Side-chain swaps in a minibinder against 4-carboxymuconolactone decarboxylase

The target, 4-carboxymuconolactone decarboxylase from Nonomuraea (possibly one domain of it): MTEPAMETVDSFGMSAERQFADVWSRTVLTVRERRLLLLGLLVGQGLDQLTDVQLDVALRAGELSETELREVVVFLAHYAGWARGAILNDQVESLIERVRQARSDTTGPSG

The starting binder, 86 residues in three helices: GMTMEEVKEKANEILDERAEQVRKLFEKMNDEEKIKVIITLIGLLAGQAAELMRKELPGITQEEIKEVLRELFREFMKRVKEILNQ

Predicted complex (target, then binder):
């Protein structure tokens, strides 16, 4: 059972750790801009579960607002196709509701 | 405000939450698909950590950021190995 996955990553060179550090320490594109690129790719490939994770992280971290996520839906539905756009819309609206519920159910607004 | 230790602690909490979500996804995936999920998750977490470090630790150098990202990569791979061995 060992390490087939890790050896594939190492096949990008023995420096997989260095590649990730180099890529993710660059500043020309922000994490927000890179997440938008990744969202487009994931939606276009129909990778809905990975898309859902990326949306969740972006909203909870404050990287993308609810308004911005809805704009992503509008844009990607136009280019990834309306079936994938409908799935993305359901994912975004469900996420927004879950995040709003979580904030209401905890200690309430801090200030 | 945050210290480096608080940044790492926050990163580890996020890793634990995402690991639980990932376990459910992994039940439906082959090994190649699992690797794609792992690579995607670690990359964006590393990017978030780097941005957080620059924001909260204004004197931090690029080399220091890279060093922390390598450590986070190693810590995440340890958790991945544990998950895949279950």
């Amino acid at each position: 059972m060992t390490e087939p996955a890790m050896e594939t990553v190492d096949s990008f060179g023995m420096s997989a750790e260095r590649q990730f550090a180099d890529v993710w320490s660059r500043t020309v594109l922000t994490v927000r801009e890179r997440r938008l690129l990744l969202l487009g790719l994931l939606v276009g490939q129909g990778l809905d579960q990975l898309t859902d994770v990326q949306l969740d992280v972006a909203l909870r971290a404050g990287e993308l607002s609810e308004t911005e996520l809805r704009e992503v839906v509008v844009f990607l539905a136009h280019y990834a196709g309306w079936a994938r756009g409908a799935i993305l819309n359901d994912q975004v609206e469900s996420l927004i509701e879950r995040v709003r519920q979580a904030r209401s159910d905890t200690t309430g607004p801090s200030g | 405000g945050m210290t480096m230790e608080e940044v790492k602690e926050k990163a580890n909490e996020i890793l634990d939450e995402r690991a639980e979500q990932v376990r459910k996804l992994f039940e439906k995936m082959n090994d190649e698909e699992k690797i794609k999920v792992i690579i995607t998750l670690i990359g964006l977490l590393a990017g978030q950590a780097a941005e957080l470090m620059r924001k909260e630790l204004p004197g931090i150098t690029q080399e220091e950021i890279k060093e922390v990202l390598r450590e986070l990569f190693r810590e995440f791979m340890k958790r991945v190995k544990e998950i895949l061995n279950q």

The site is largely helical. In the starting model, the binder's second helix lies against the target's F20, W24, V31, L38 and L50. Its third helix runs along the target from M6 to S25, forming salt bridges with E17 and D22. All structures and outcomes here are computed, and none has been checked by experiment. Each candidate is made from, and compared with, the parent sequence, meaning the best design so far. Swap positions always refer to the binder.

Candidate 1. Swapping T to Y at position 40, L to Q at 44 and G to L at 47 gives a design that underperforms in silico. No reliable complex is predicted. In the parent sequence, binder T40 touches target L38, and binder L44 rests on target W24, R35 and L38. Added bulk at 40 or 47 could crowd this patch, and glutamine makes it more polar, but these effects cannot be separated.

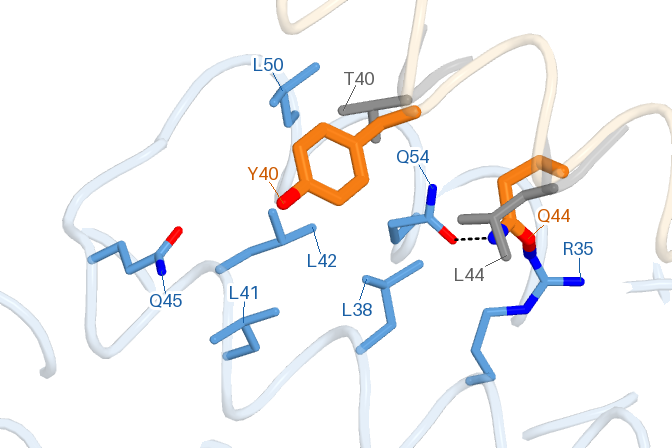
L to Q at 44 and T to Y at 40 near target R35, L38 and L50, with old side chains gray, new ones orange and target residues blue. Throughout, dashed lines are the polar contacts of just the one model drawn; the discussion ignores those that don't recur across predictions.

Candidate 2. With D to E at position 31, M to E at 77 and L to I at 84, the binder underperforms in silico. Its placement becomes uncertain. Of the original residues, only M77 has a steady contact, with target M6. Putting a charge against that methionine, near the acidic target D10, is a plausible cause.

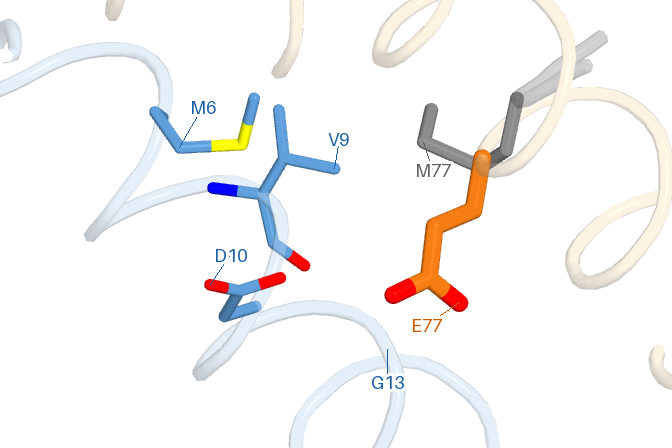
M to E at 77, with target M6, V9, D10 and G13.

Candidate 3. A single swap, G to L at position 43, underperforms in silico. The glycine just grazes target W24, and with leucine the model finds no dependable arrangement. The helix probably passes too close to the target here to admit a large side chain.

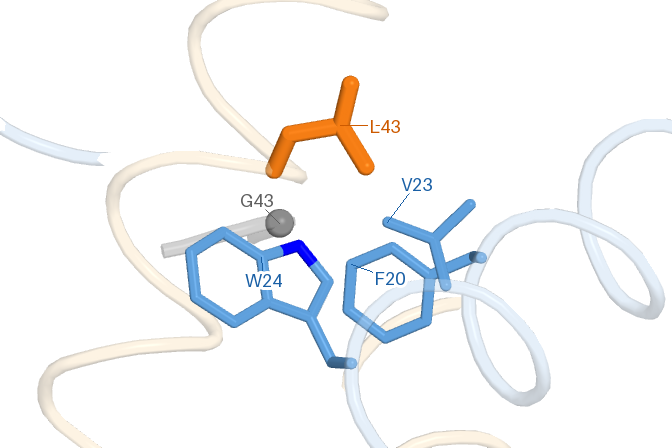
G to L at 43, with target F20, V23 and W24.

Candidate 4. This one combines G to W at position 47, R to T at 74 and M to F at 77, and it underperforms in silico. The complex is again unresolved. Threonine cannot keep the salt bridge from binder R74 to target E17, while tryptophan needs far more room than the glycine beside target W24 and V31. Either change, or the rigid ring at 77, could be responsible.

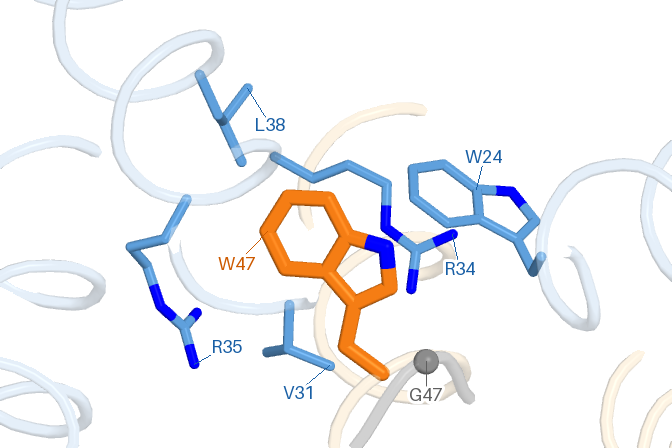
G to W at 47, with target W24, V31, R35 and L38.

Candidate 5. Changing I to L at position 42, G to T at 43 and K to L at 66 yields a binder that underperforms in silico. No trustworthy docking emerges. Leucine at 66 gives up the salt bridge to target D22, and threonine adds a branched side chain beside target W24. The conservative swap at 42, which faces target F20, cannot be judged in this company.

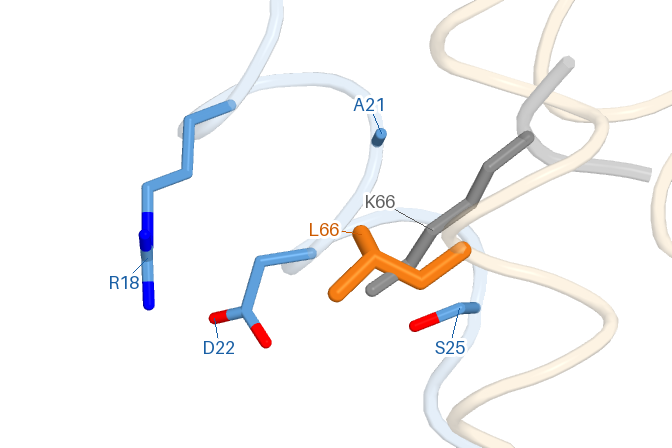
K to L at 66, with target A21, D22 and S25.

Candidate 6. The pair Q to F at position 21 and A to T at 50 underperforms in silico. Binder Q21 has no steady contact in the parent sequence, and binder A50 only brushes target W24. The candidate has no reliable placement, and those slight contacts do not explain why.

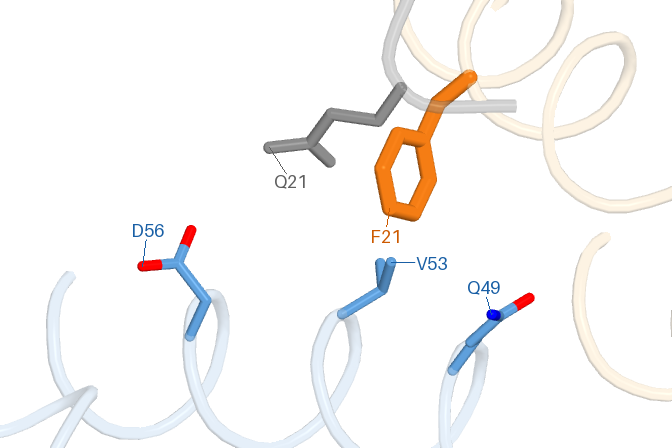
Q to F at 21, with target Q49, V53 and D56.

Candidate 7. With R to K at position 54 and L to V at 69, the design outperforms in silico and becomes the parent sequence. The lysine hydrogen-bonds to target T27, whereas the arginine bonded to the backbone of target S25. Valine keeps the leucine's contacts with target A21, W24 and S25. The binder also shifts: its I39 and I42 meet target W24, and its T40 gains a backbone hydrogen bond with target Q54, while binder I42 leaves target F20 and binder L44 leaves W24. The gain may owe more to this repositioning than to either side chain's own contacts.

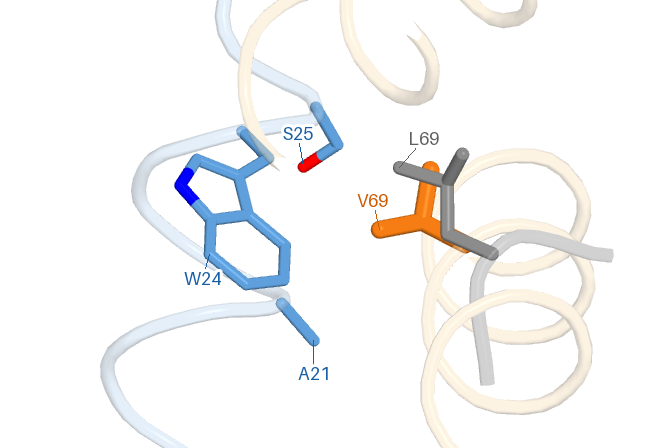
L to V at 69, with target A21, W24 and S25.

Candidate 8. Together, K to I at position 36, T to V at 40 and R to F at 70 underperform in silico by a wide margin. The model no longer places the binder with confidence. Isoleucine cannot make the hydrogen bond from binder K36 to target Q45, valine removes a hydroxyl near target Q54, and phenylalanine replaces an arginine lying on target A21. This region may need some of that lost polarity.

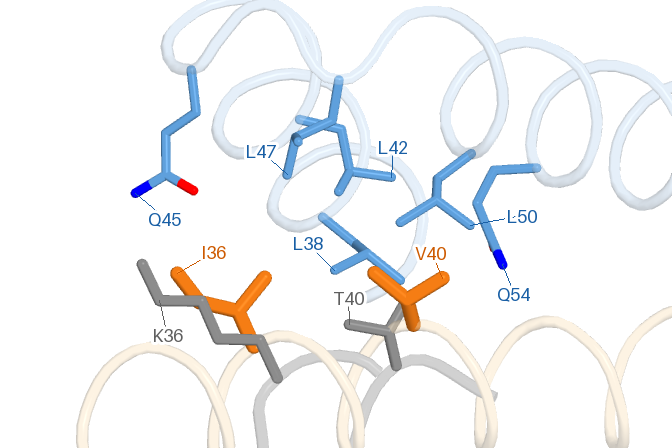
T to V at 40 and K to I at 36, with target Q45, L50 and Q54.

Candidate 9. On its own, K to P at position 36 underperforms heavily in silico. No well-defined complex remains. Like isoleucine, proline cannot hydrogen-bond to target Q45 as the lysine does. It may also distort the second helix, so the loss cannot be assigned to that bond alone.

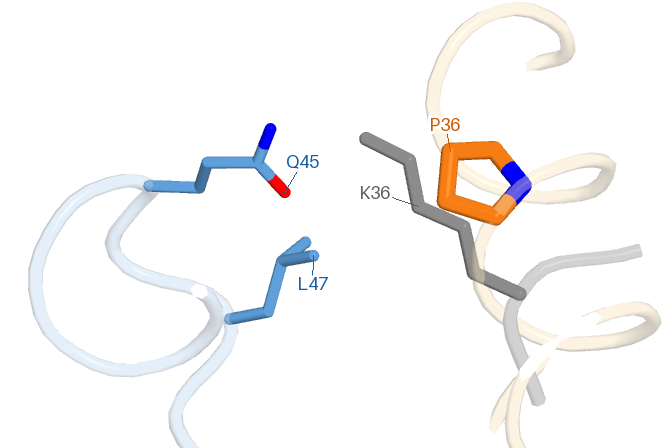
K to P at 36, with target Q45 and L47.

Candidate 10. The swaps are L to Q at position 41, Q to S at 62 and K to R at 66, and the result underperforms sharply in silico. The binding arrangement is left uncertain. Serine may be too short to reproduce the hydrogen bonds from binder Q62 to target S25, although arginine could in principle still pair with target D22. Binder L41 scarcely reaches target V53, so glutamine there might instead disturb the binder's own fold.

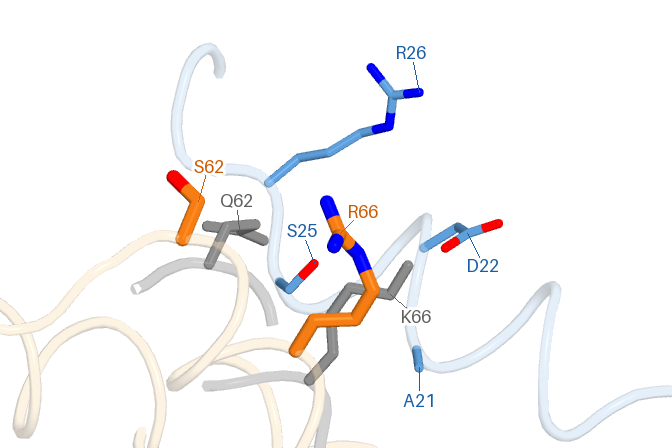
K to R at 66 and Q to S at 62, with target D22, S25 and R26.

Candidate 11. Next come M to S at position 29, T to H at 40 and I to V at 65, which outperform in silico and are carried forward. Histidine lies against target L42 and L50, giving up the threonine's contacts with target L38 and Q54. Position 29, in a loop, has no steady contact either way, and the valine withdraws from target S25. Binder I42 regains target F20 and binder L44 reaches target V57, though some other hydrophobic contacts lapse. The histidine ring's fit against the leucines is a reasonable, unproven source of the gain.

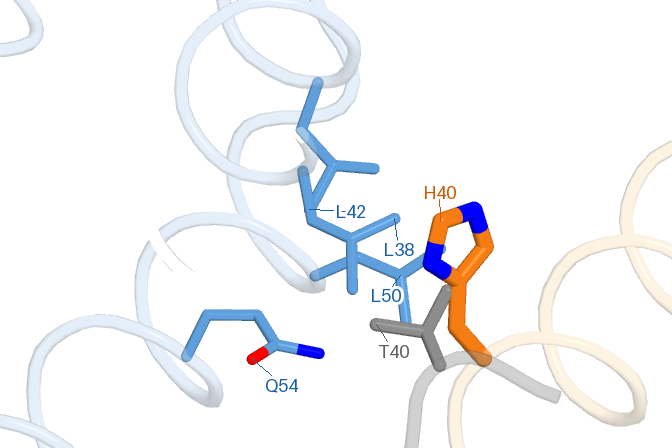
T to H at 40, with target L38, L42, L50 and Q54.

Candidate 12. A binder carrying I to H at position 35 and E to Y at 51 underperforms in silico. The isoleucine covers target T8 and V9, whereas histidine meets target F12 instead. The glutamate rests on target V31, but tyrosine only skims target A61. Both swaps abandon existing packing, apparently for poorer substitutes.

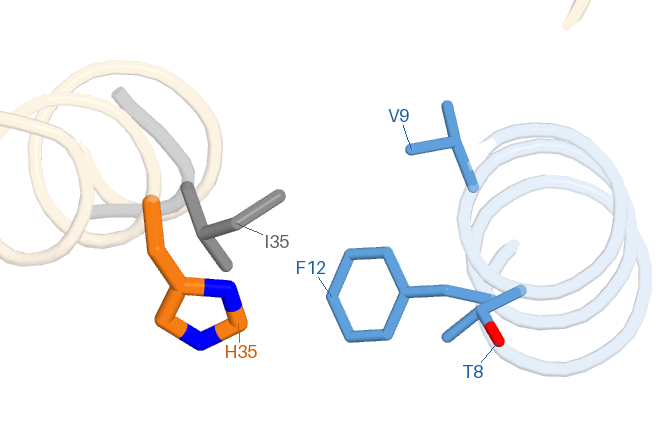
I to H at 35, with target T8, V9 and F12.

Candidate 13. The lone swap R to Y at position 18 underperforms in silico, and the drop is large. The model cannot settle on a complex. The arginine, in the first helix, makes only glancing contact with target V53 and V57, which does little to explain such a loss.

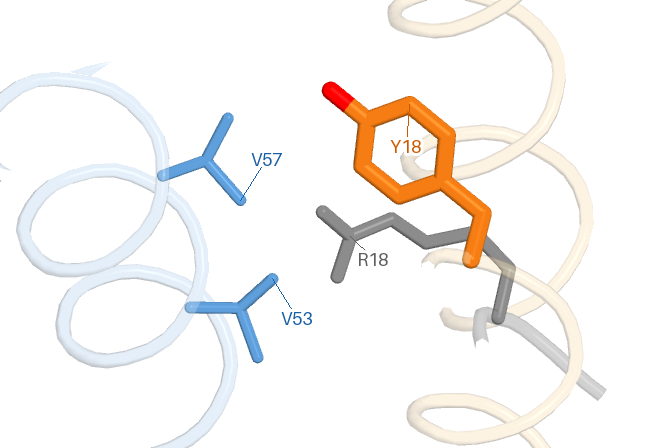
R to Y at 18, with target V53 and V57.

Candidate 14. Restoring starting residues, with H to T at position 40, K to R at 54 and V to L at 69, underperforms in silico. The arginine recovers its hydrogen bond to the backbone of target S25, and the leucine extends from target A21 to W24 and S25. Threonine touches target L50 and Q54 but loses the histidine's contact with target L42. That loss may outweigh the recovered contacts, though no swap is isolated.

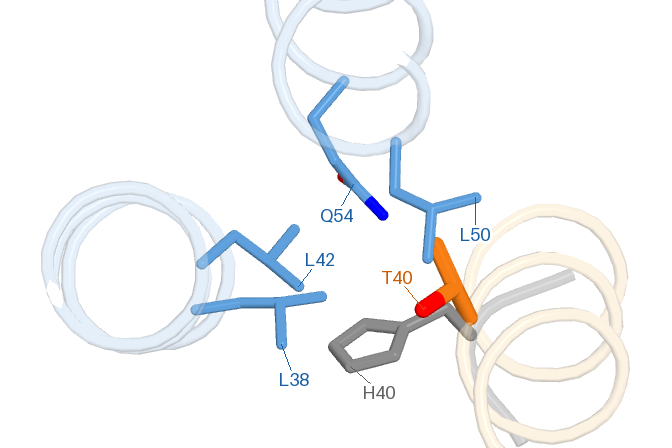
H to T at 40, with target L38, L42, L50 and Q54.

Candidate 15. The combination of I to L at position 42, A to S at 50 and V to L at 69 outperforms in silico and is the new parent sequence. Leucine at 42 spans target F12 and F20, where isoleucine reaches only F20. Serine adds a hydrogen bond to the backbone of target W24, and leucine at 69 again covers target A21, W24 and S25. Fuller coverage of the aromatic residues may explain the gain. Both leucine swaps also appear in earlier candidates that underperform, so their value seems to depend on the accompanying changes.

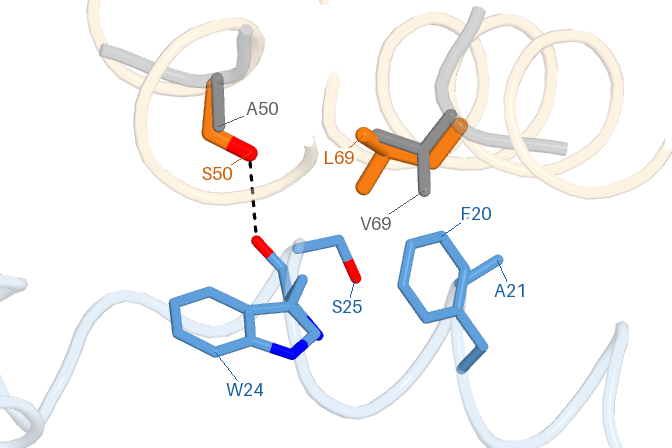
V to L at 69 and A to S at 50, with target F20, A21, W24 and S25.

Candidate 16. With L to P at position 42, G to S at 43 and K to R at 81, the design underperforms in silico. Proline still touches target F12 and F20, and serine gains hydrogen bonds with target R35 and Q54. Arginine keeps the salt bridge to target D10, with less packing against it. Elsewhere, binder V37 leaves target L50 and binder I39 leaves target F12. Strain from a mid-helix proline, or crowding at 43, could offset the new bonds.

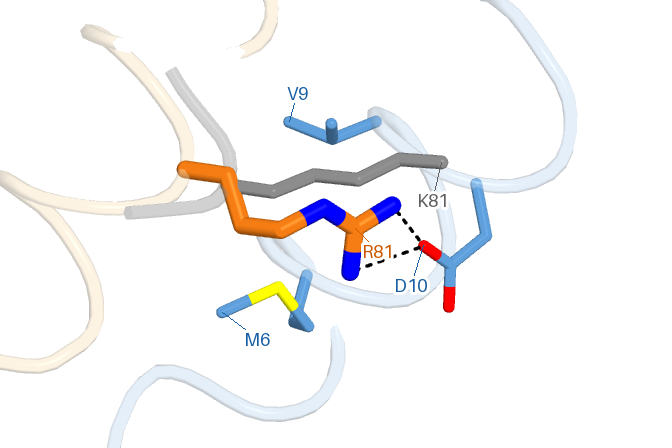
K to R at 81, with target M6, V9 and D10.

Candidate 17. Introducing K to R at position 28 and I to Y at 38 leaves a binder that underperforms in silico. The arginine makes less contact with target Q49 than the lysine does. Tyrosine meets the same target V9 and F12 as isoleucine, so its bulk adds no partner. Contacts rearrange elsewhere, with binder A46 leaving target F20 and binder R70 leaving target E17, possibly because the larger ring nudges the helices.

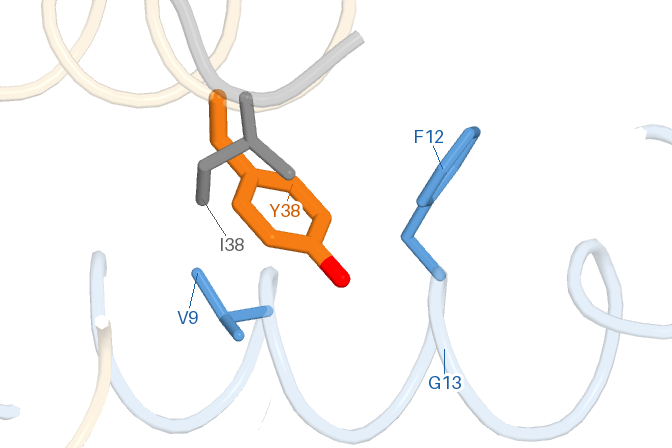
I to Y at 38, with target V9, F12 and G13.

Candidate 18. One swap, A to G at position 46, outperforms in silico and is kept. The alanine presses against target F20 and W24, while glycine only grazes W24. Binder I39 now reaches target F20, and binder L44 and Q48 reach target V53 and V57 respectively, although binder F73 loses target F12, G13 and A16. Removing the methyl group probably lets the second helix settle more closely along the target.

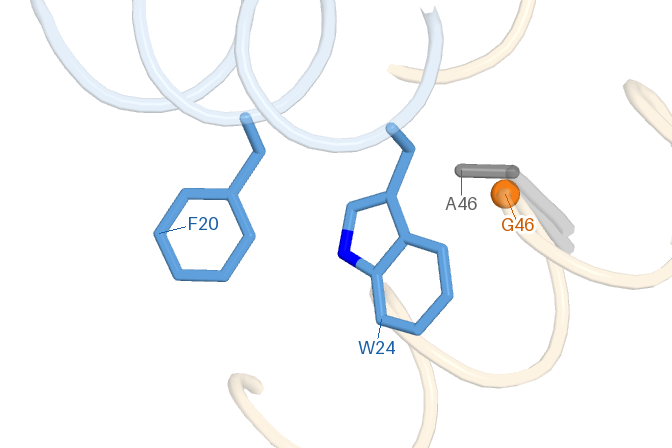
A to G at 46, with target F20 and W24.

Candidate 18 is the best design overall. It far outperforms the start in silico, and its interface is predicted with confidence. It differs from the start by S29, H40, L42, G46, S50, K54 and V65.

Final sequence: GMTMEEVKEKANEILDERAEQVRKLFEKSNDEEKIKVIIHLLGLLGGQASELMKKELPGITQEEVKEVLRELFREFMKRVKEILNQ

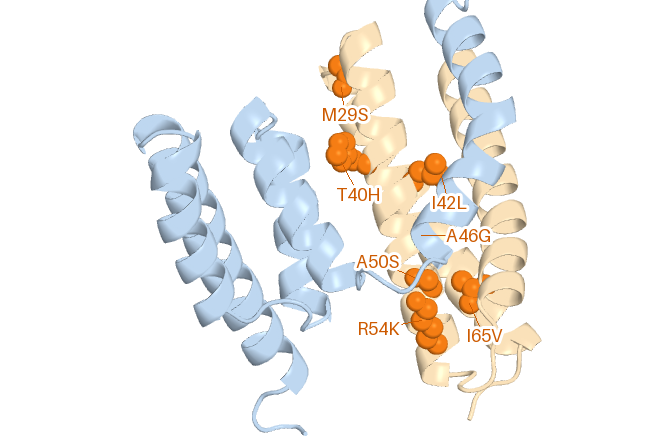
The final complex, with the target pale blue, the binder pale orange and side chains that differ from the start as orange spheres.

The predictions favor a second helix with aliphatic side chains on the target's hydrophobic surface: binder I35, I38, I39 and L42 over target T8, V9, F12 and F20, and binder L44 against target V53 and V57. They also favor histidine at 40, against target L42 and L50, though it is never tested alone. Near target W24, small residues are preferred. Glycine beats alanine at 46 and leucine at 43, and no candidate that enlarges G43 or G47 outperforms.

On the third helix, the favored design has hydrophobic L69, F73, M77 and L84 along the target's surface from M6 to S25. Its basic K66, R74 and K81 face the acidic target D22, E17 and D10 respectively, with R74 and K81 forming salt bridges.

The predictions argue against bulk at 43, proline in the second helix and replacing binder R18 with tyrosine. More tentatively, they discourage removing the binder's positive charges or trading its aliphatic contacts for polar rings. Extra hydrogen bonds alone do not ensure stronger predicted binding at this site.